Mutating a minibinder against an SRPBCC domain protein

The target is a ligand-binding SRPBCC domain-containing protein from the Terrabacteria group.

Target sequence: MMTVRRSSVFPASADEIFRRLQRLDTLQYIAAPLATFSPTGETPPDGELRWEAGKTFAFRLRLFGVIPLGDHVIRVLEFGDRPYAIFTRESNPSVPTWNHRIELSALDADRTRYTDDVEIGAGWKTPLIWLWAWFFYGHRQRKWIRILTRER

Starting binder: MTKEELLELADEEAEEVIRILRALGIRNPALEGMVRHAAKNLKQVVREGGDTEDEKAFVRGGVRLAAALALVMLSEEDEKLRAEREAAQ

Predicted complex (target, then binder):
Amino acid sequence: MMTVRRSSVFPASADEIFRRLQRLDTLQYIAAPLATFSPTGETPPDGELRWEAGKTFAFRLRLFGVIPLGDHVIRVLEFGDRPYAIFTRESNPSVPTWNHRIELSALDADRTRYTDDVEIGAGWKTPLIWLWAWFFYGHRQRKWIRILTRER
Amino acid sequence: MTKEELLELADEEAEEVIRILRALGIRNPALEGMVRHAAKNLKQVVREGGDTEDEKAFVRGGVRLAAALALVMLSEEDEKLRAEREAAQ
Repeated sequence: MMTVRRSSVFPASADEIFRRLQRLDTLQYIAAPLATFSPTGETPPDGELRWEAGKTFAFRLRLFGVIPLGDHVIRVLEFGDRPYAIFTRESNPSVPTWNHRIELSALDADRTRYTDDVEIGAGWKTPLIWLWAWFFYGHRQRKWIRILTRER
Repeated sequence: MTKEELLELADEEAEEVIRILRALGIRNPALEGMVRHAAKNLKQVVREGGDTEDEKAFVRGGVRLAAALALVMLSEEDEKLRAEREAAQ
């Protein structure tokens, strides 16, 4: 297994980032174009995903919008804000192990250190998927900064 | 680089990757379509602007990575389909 750890300082409070993690359109925006996805069932009518420890979610996932990875399953193990704890065990037919921790560390009222810490296991494909993940999570954090800056 | 040069670079890199794949004996229209579509999606990021510190590396790296992933995933799908046909006989 291989790990990606990418960090950035976001121009938003930890609470604002935590709230935005519930928005499907936010998560789709920050992933595009390196990953596109949609719920496999009915799209949430209010756009809120309602992440919660013990729940499982499924999305149709495509890399670069075109390379299908099938149904990407997300098992939420931790999702709370006192203290911030966000951890999921994810998988799809191409990538059996995709364990994702998000860390939020407030620097002040308007700035947060955001970290994606991701463990990848895909057998012989692990180095290739790891390289994509390294590229993707860097991009994802830059997209976060863009939307947080634009919507101030 | 200018935005226009970056958009051109995305297409140039896609065609170069396809040329290299064909030279290696890999001639797959679905793969080539995925590479070109990935380049099109990366151009959308370039048009929006400001998403990376090294836009040239982002575009070239993105196209190359898309090609490698598409090749691997299509190869795996082909092996799965072959195995299913053999099991059904």

All structures and changes in binding here are computed, not measured.

1. The first parent is the starting binder, and the mutations are valine 45 to serine and valine 72 to glycine. Val45 rests on target Pro33 and His139, and Val72 on target Trp124, Lys125 and Leu128. With both in place, the binder is predicted to underperform the parent badly. Ser45 hydrogen-bonds to His139, but Gly72 only grazes Trp124. Lost nonpolar packing and a more flexible helix may both contribute.

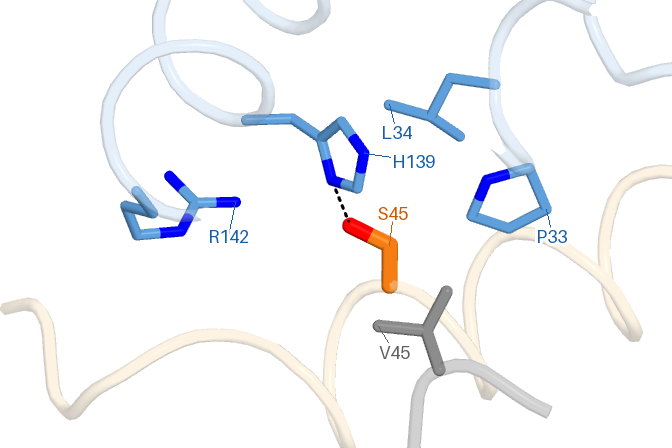
Valine 45 to serine near target Pro33 and His139, with the old side chain gray, the new one orange and target residues blue. Throughout, dashed lines are the polar contacts of just the one model drawn; only those that persist from model to model count as bonds in the text.

2. Next come valine 35 to isoleucine and asparagine 41 to threonine. Val35 has no steady target contact; Asn41 touches target Pro33 and hydrogen-bonds to the backbone of target Phe64. The pair appears favorable to predicted binding and becomes the parent. Thr41 keeps those contacts and adds packing on Phe64, which binder Leu42 now reaches too. Threonine's methyl plausibly suits this nonpolar patch, though Ile35 could help indirectly.

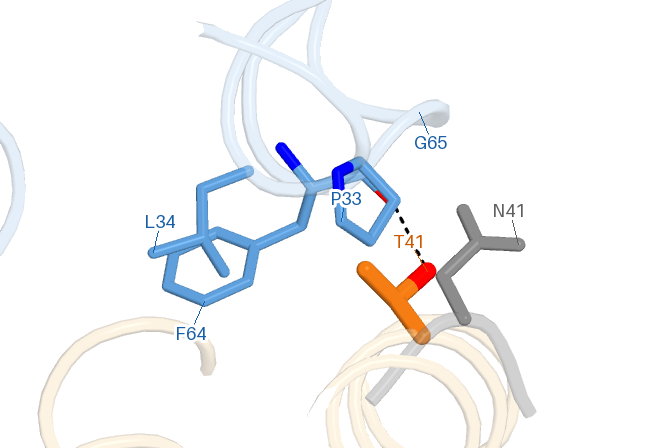
Asparagine 41 to threonine near target Pro33 and Phe64.

3. This variant takes phenylalanine 58 to methionine and glutamate 76 to methionine. Phe58 lies against target Phe135, and Glu76 forms a salt bridge with target Lys125. The binder is expected to hold on more loosely than the parent. Both methionines keep their partners, but the charge pair and an aromatic ring are gone, and either could matter.

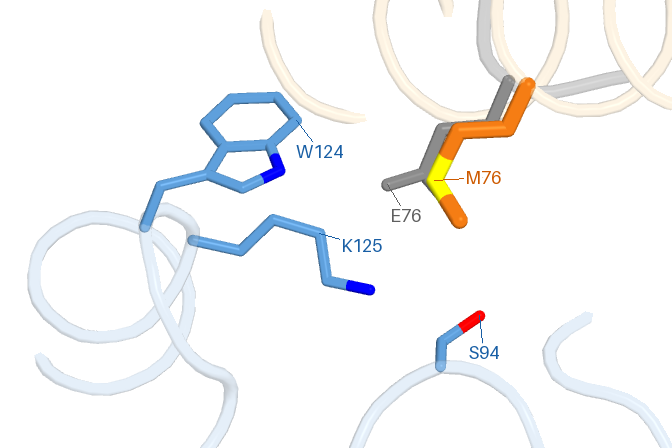
Glutamate 76 to methionine near target Trp124 and Lys125.

4. Here we change alanine 66 to valine, where the binder's third helix meets target Phe64. The computed call is a loss. Val66 still touches Phe64, while binder Val45 loses target Leu34. A branched side chain probably crowds this spot and nudges the helices.

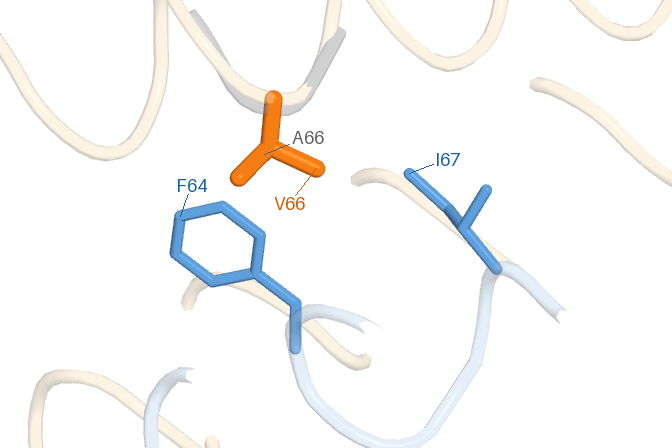
Alanine 66 to valine near target Phe64 and Ile67.

5. Now we combine alanine 66 to serine with alanine 70 to valine. These alanines contact target Phe64 and Ile67, respectively. The modelled binder falls far short of the parent. Both contacts persist and Val70 also reaches Phe64, but the second helix rearranges its contacts, with binder Thr41 losing its hydrogen bond. Extra bulk at 70 or polarity at 66 may disturb the fit.

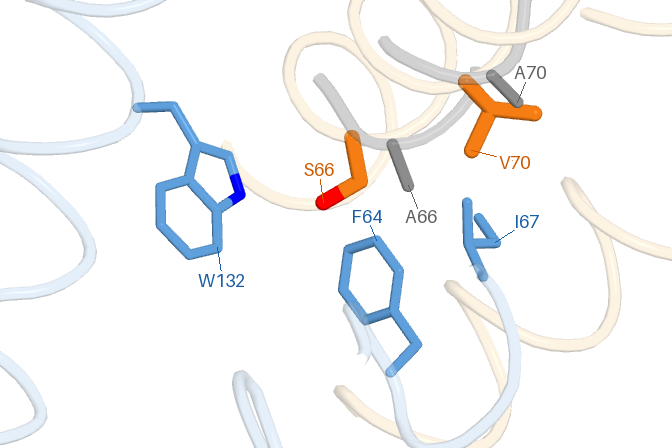
Alanine 66 to serine and alanine 70 to valine near target Phe64 and Ile67.

6. The next mutation is leucine 69 to isoleucine, at a binder position packed against target Leu128 and Trp132. It seems inconsequential for predicted binding, so the parent stays. Ile69 keeps both partners and adds target Leu63 and Ile67, while binder Leu42 loses target Phe64. Either isomer apparently fills this hydrophobic space adequately.

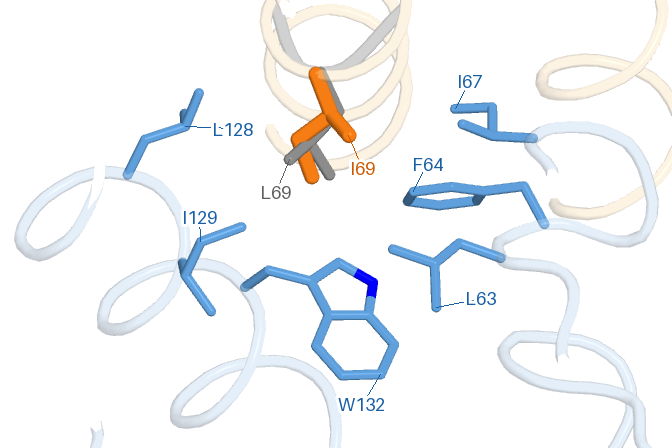
Leucine 69 to isoleucine near target Leu63, Ile67, Leu128 and Trp132.

7. We then take glycine 62 to tyrosine. The glycine just brushes target Phe64 and Phe135. The predicted hold is far looser than the parent's. The variant cannot be placed reliably on the target, which suggests that glycine leaves room needed by those two rings.

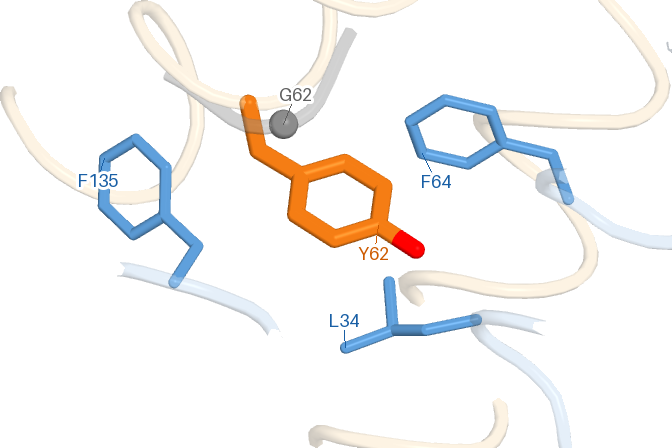
Glycine 62 to tyrosine near target Phe64 and Phe135.

8. This pair is glutamate 53 to aspartate, in a loop, and glutamate 77 to glutamine, in the third helix. Neither original residue touches the target steadily. The computed call is a gain, and the variant becomes the parent. The replacements make no steady contact either, so the interface does not explain the result.

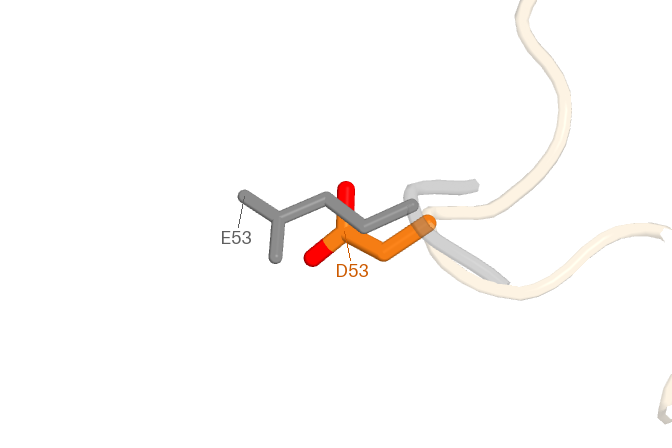
Glutamate 53 to aspartate, with no target residue close enough to draw.

9. Next are glycine 49 to aspartate and leucine 65 to isoleucine. The backbone of Gly49 hydrogen-bonds to target Arg146, and Leu65 sits against target Leu131, Trp132 and Phe135. With these mutations, the binder is predicted to underperform the parent. Ile65 keeps the same partners. Asp49 pairs with target Arg142 and Arg146, but binder Glu48 and Asp51 lose their salt bridges, so the new charge may merely displace existing pairings.

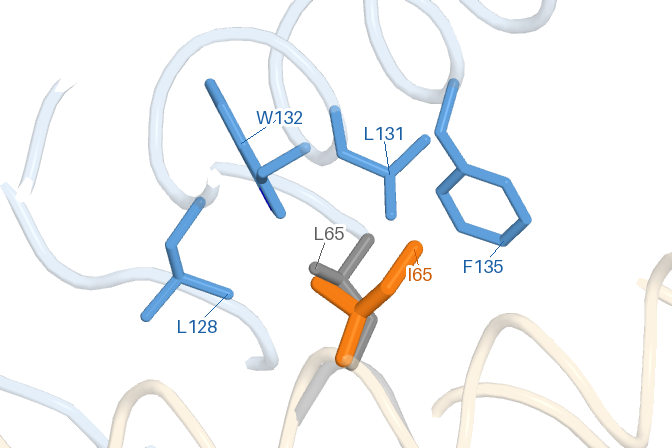
Leucine 65 to isoleucine near target Leu131, Trp132 and Phe135.

10. This variant carries glutamate 48 to phenylalanine and glutamate 76 to isoleucine. The glutamates form salt bridges with target Arg146 and Lys125, respectively. The combination looks strongly unfavorable to predicted binding. Phe48 lies along target Lys143 and Arg146, and Ile76 along Lys125, but nonpolar contact is probably a poor substitute for charge pairing at these basic edges.

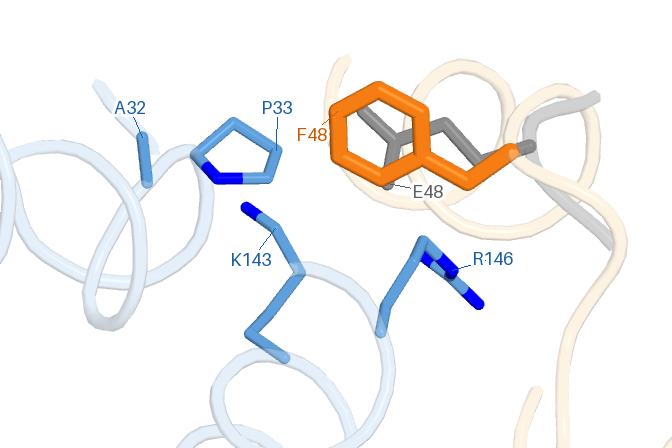
Glutamate 48 to phenylalanine near target Lys143 and Arg146.

11. Here we pair alanine 38 to tyrosine with glycine 62 to leucine. Ala38 contacts target Phe64, while Gly62 lightly touches that ring and target Phe135. The binder is expected to hold on far more loosely than the parent. No trustworthy bound arrangement emerges, and either larger side chain could be obstructing Phe64.

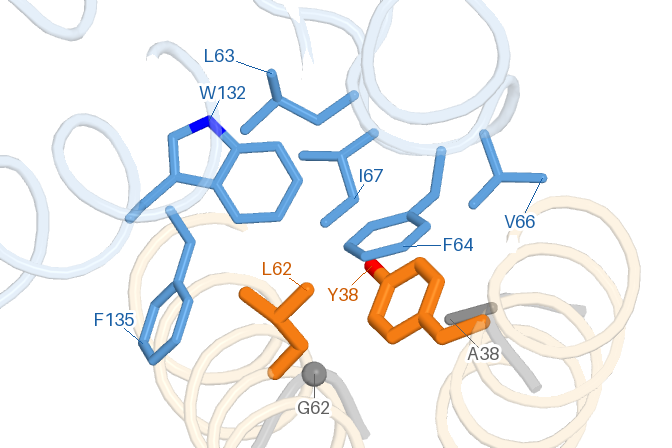
Alanine 38 to tyrosine and glycine 62 to leucine near target Phe64 and Phe135.

12. The next mutation is methionine 73 to tryptophan. Met73 touches the target's Ile67, Leu69 and Ser94. The computed call is a gain, making this the parent. Trp73 gives up the latter two but packs on target Ile67 and Pro68 and hydrogen-bonds to the Pro68 backbone; binder Met34 also reaches Ile67. A broad ring carrying a hydrogen-bond donor seems well suited to this strand.

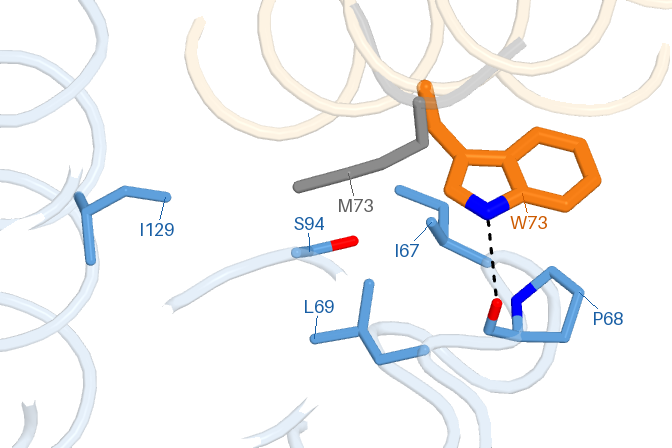
Methionine 73 to tryptophan near target Ile67 and Pro68.

13. Now come leucine 42 to phenylalanine and glycine 50 to asparagine. Leu42 contacts target Phe64 and Phe135, and Gly50 skims target Arg146. With both in place, the modelled binder matches the parent, which is kept. Phe42 adds target Leu34, while Asn50 stays peripheral and binder Ala68 loses target Leu128. The ring seems to fit, without net benefit in this pairing.

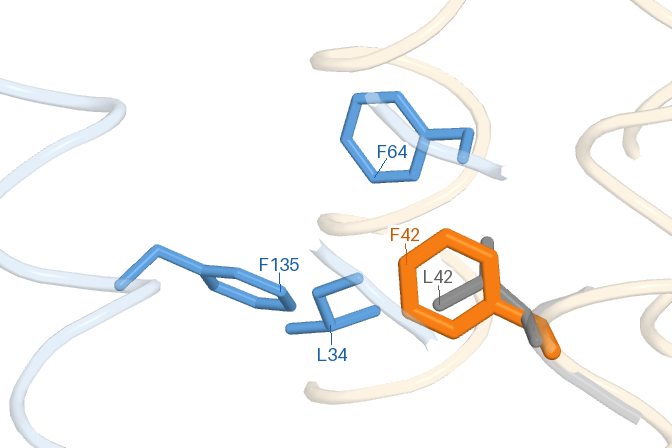
Leucine 42 to phenylalanine near target Leu34, Phe64 and Phe135.

14. We next combine glutamine 44 to leucine with leucine 65 to arginine. Gln44 touches target Pro33, and Leu65 contacts target Leu131, Trp132 and Phe135. The pair seems unfavorable to predicted binding. Leu44 keeps Pro33, while Arg65 hydrogen-bonds to the Leu131 backbone but loses Trp132. Putting a charge on this hydrophobic face is the likelier cost, though it is not isolated.

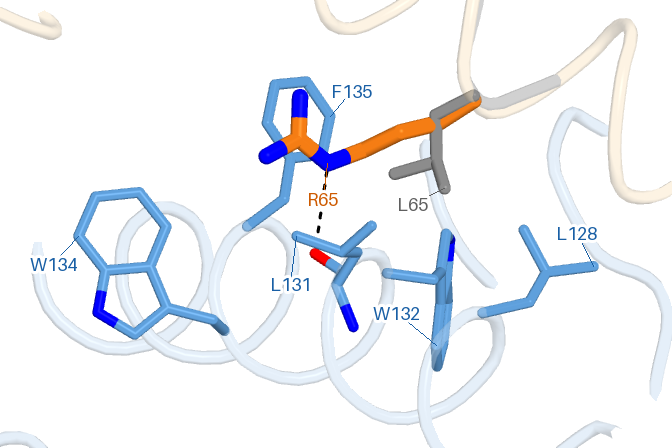
Leucine 65 to arginine near target Leu131, Trp132 and Phe135.

15. This variant takes phenylalanine 58 to leucine and leucine 69 to alanine. Phe58 meets target Phe135, and the binder's Leu69 meets target Leu128 and Trp132. The predicted hold is far looser than the parent's. Leu58 keeps Phe135 and adds target Leu34, but Ala69 loses both partners and only grazes target Ile67. A hydrophobic gap is a plausible cause, and new salt bridges from binder Asp54 do not compensate.

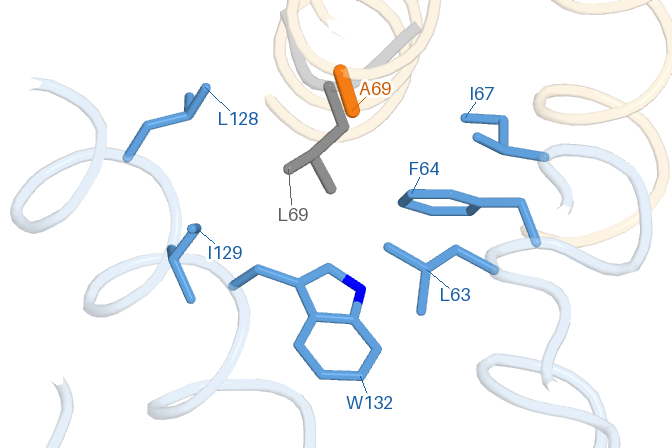
Leucine 69 to alanine near target Ile67, Leu128 and Trp132.

16. Here alanine 38 to tyrosine is made alone, at the contact with target Phe64. The computed call is a large loss. The complex cannot be modelled with confidence, so this mutation is damaging even without a leucine at binder position 62. There is probably no room for a second ring here.

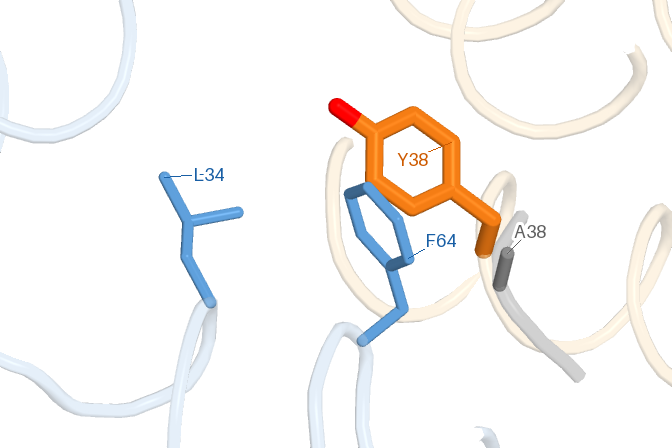
Alanine 38 to tyrosine near target Leu34 and Phe64.

17. Next are methionine 34 to glutamate and threonine 41 to leucine. Met34 covers target Val66 and Ile67; Thr41 contacts target Pro33 and Phe64 and hydrogen-bonds to the latter's backbone. The binder is predicted to underperform the parent by a wide margin. Its placement becomes uncertain, perhaps because glutamate brings charge to a nonpolar strand, or because leucine cannot supply the side-chain hydrogen bond.

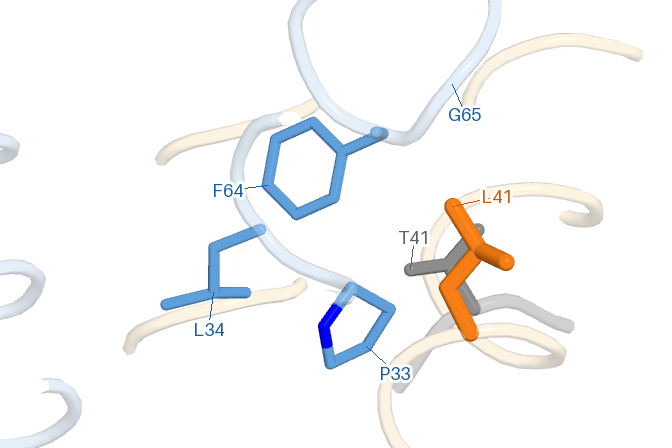
Threonine 41 to leucine near target Pro33 and Phe64.

18. This mutation is threonine 52 to serine, at a loop position resting on target Arg142. It appears inconsequential for predicted binding, and the parent stays. Ser52 scarcely reaches Arg142, suggesting that the threonine methyl contributes little.

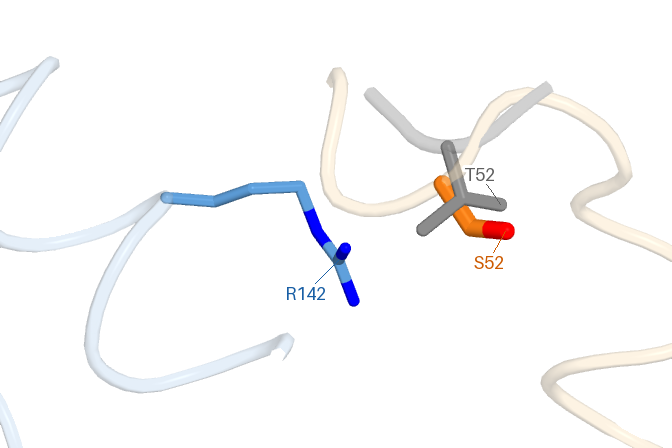
Threonine 52 to serine near target Arg142.

The best design is variant 12, which carries Ile35, Thr41, Asp53, Trp73 and Gln77. It is predicted to bind far better than the starting binder, with a confidently modelled interface.

Final binder: MTKEELLELADEEAEEVIRILRALGIRNPALEGMIRHAAKTLKQVVREGGDTDDEKAFVRGGVRLAAALALVWLSEQDEKLRAEREAAQ

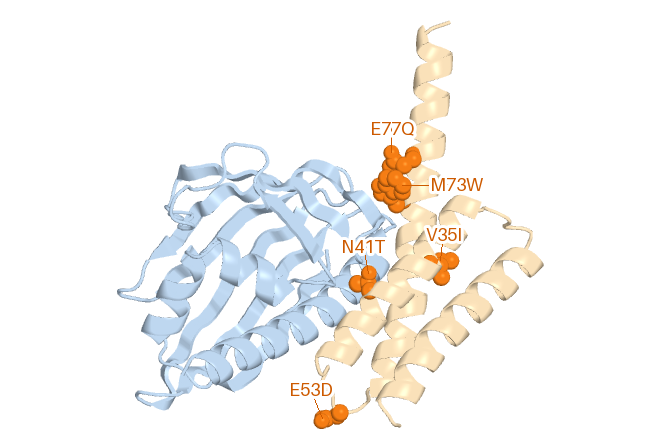
The final complex, with the target pale blue, the binder pale orange and side chains that differ from the start as orange spheres.

The predictions favor a close hydrophobic fit around target Phe64, with binder Ala38, Gly62 and Ala66 kept small. Threonine at binder position 41 offers both packing and a hydrogen bond to the target backbone, as does tryptophan at 73 against target Ile67 and Pro68. Binder position 69 takes leucine or isoleucine against target Leu128 and Trp132.

On evidence from paired mutations only, the predictions also favor keeping binder Met34, Val45, Phe58, Leu65, Ala70 and Val72 as nonpolar contacts, with Glu48 and Glu76 facing target Arg146 and Lys125. They argue against crowding Phe64, trimming or charging the hydrophobic face, and exchanging the acidic edge residues for greasy ones.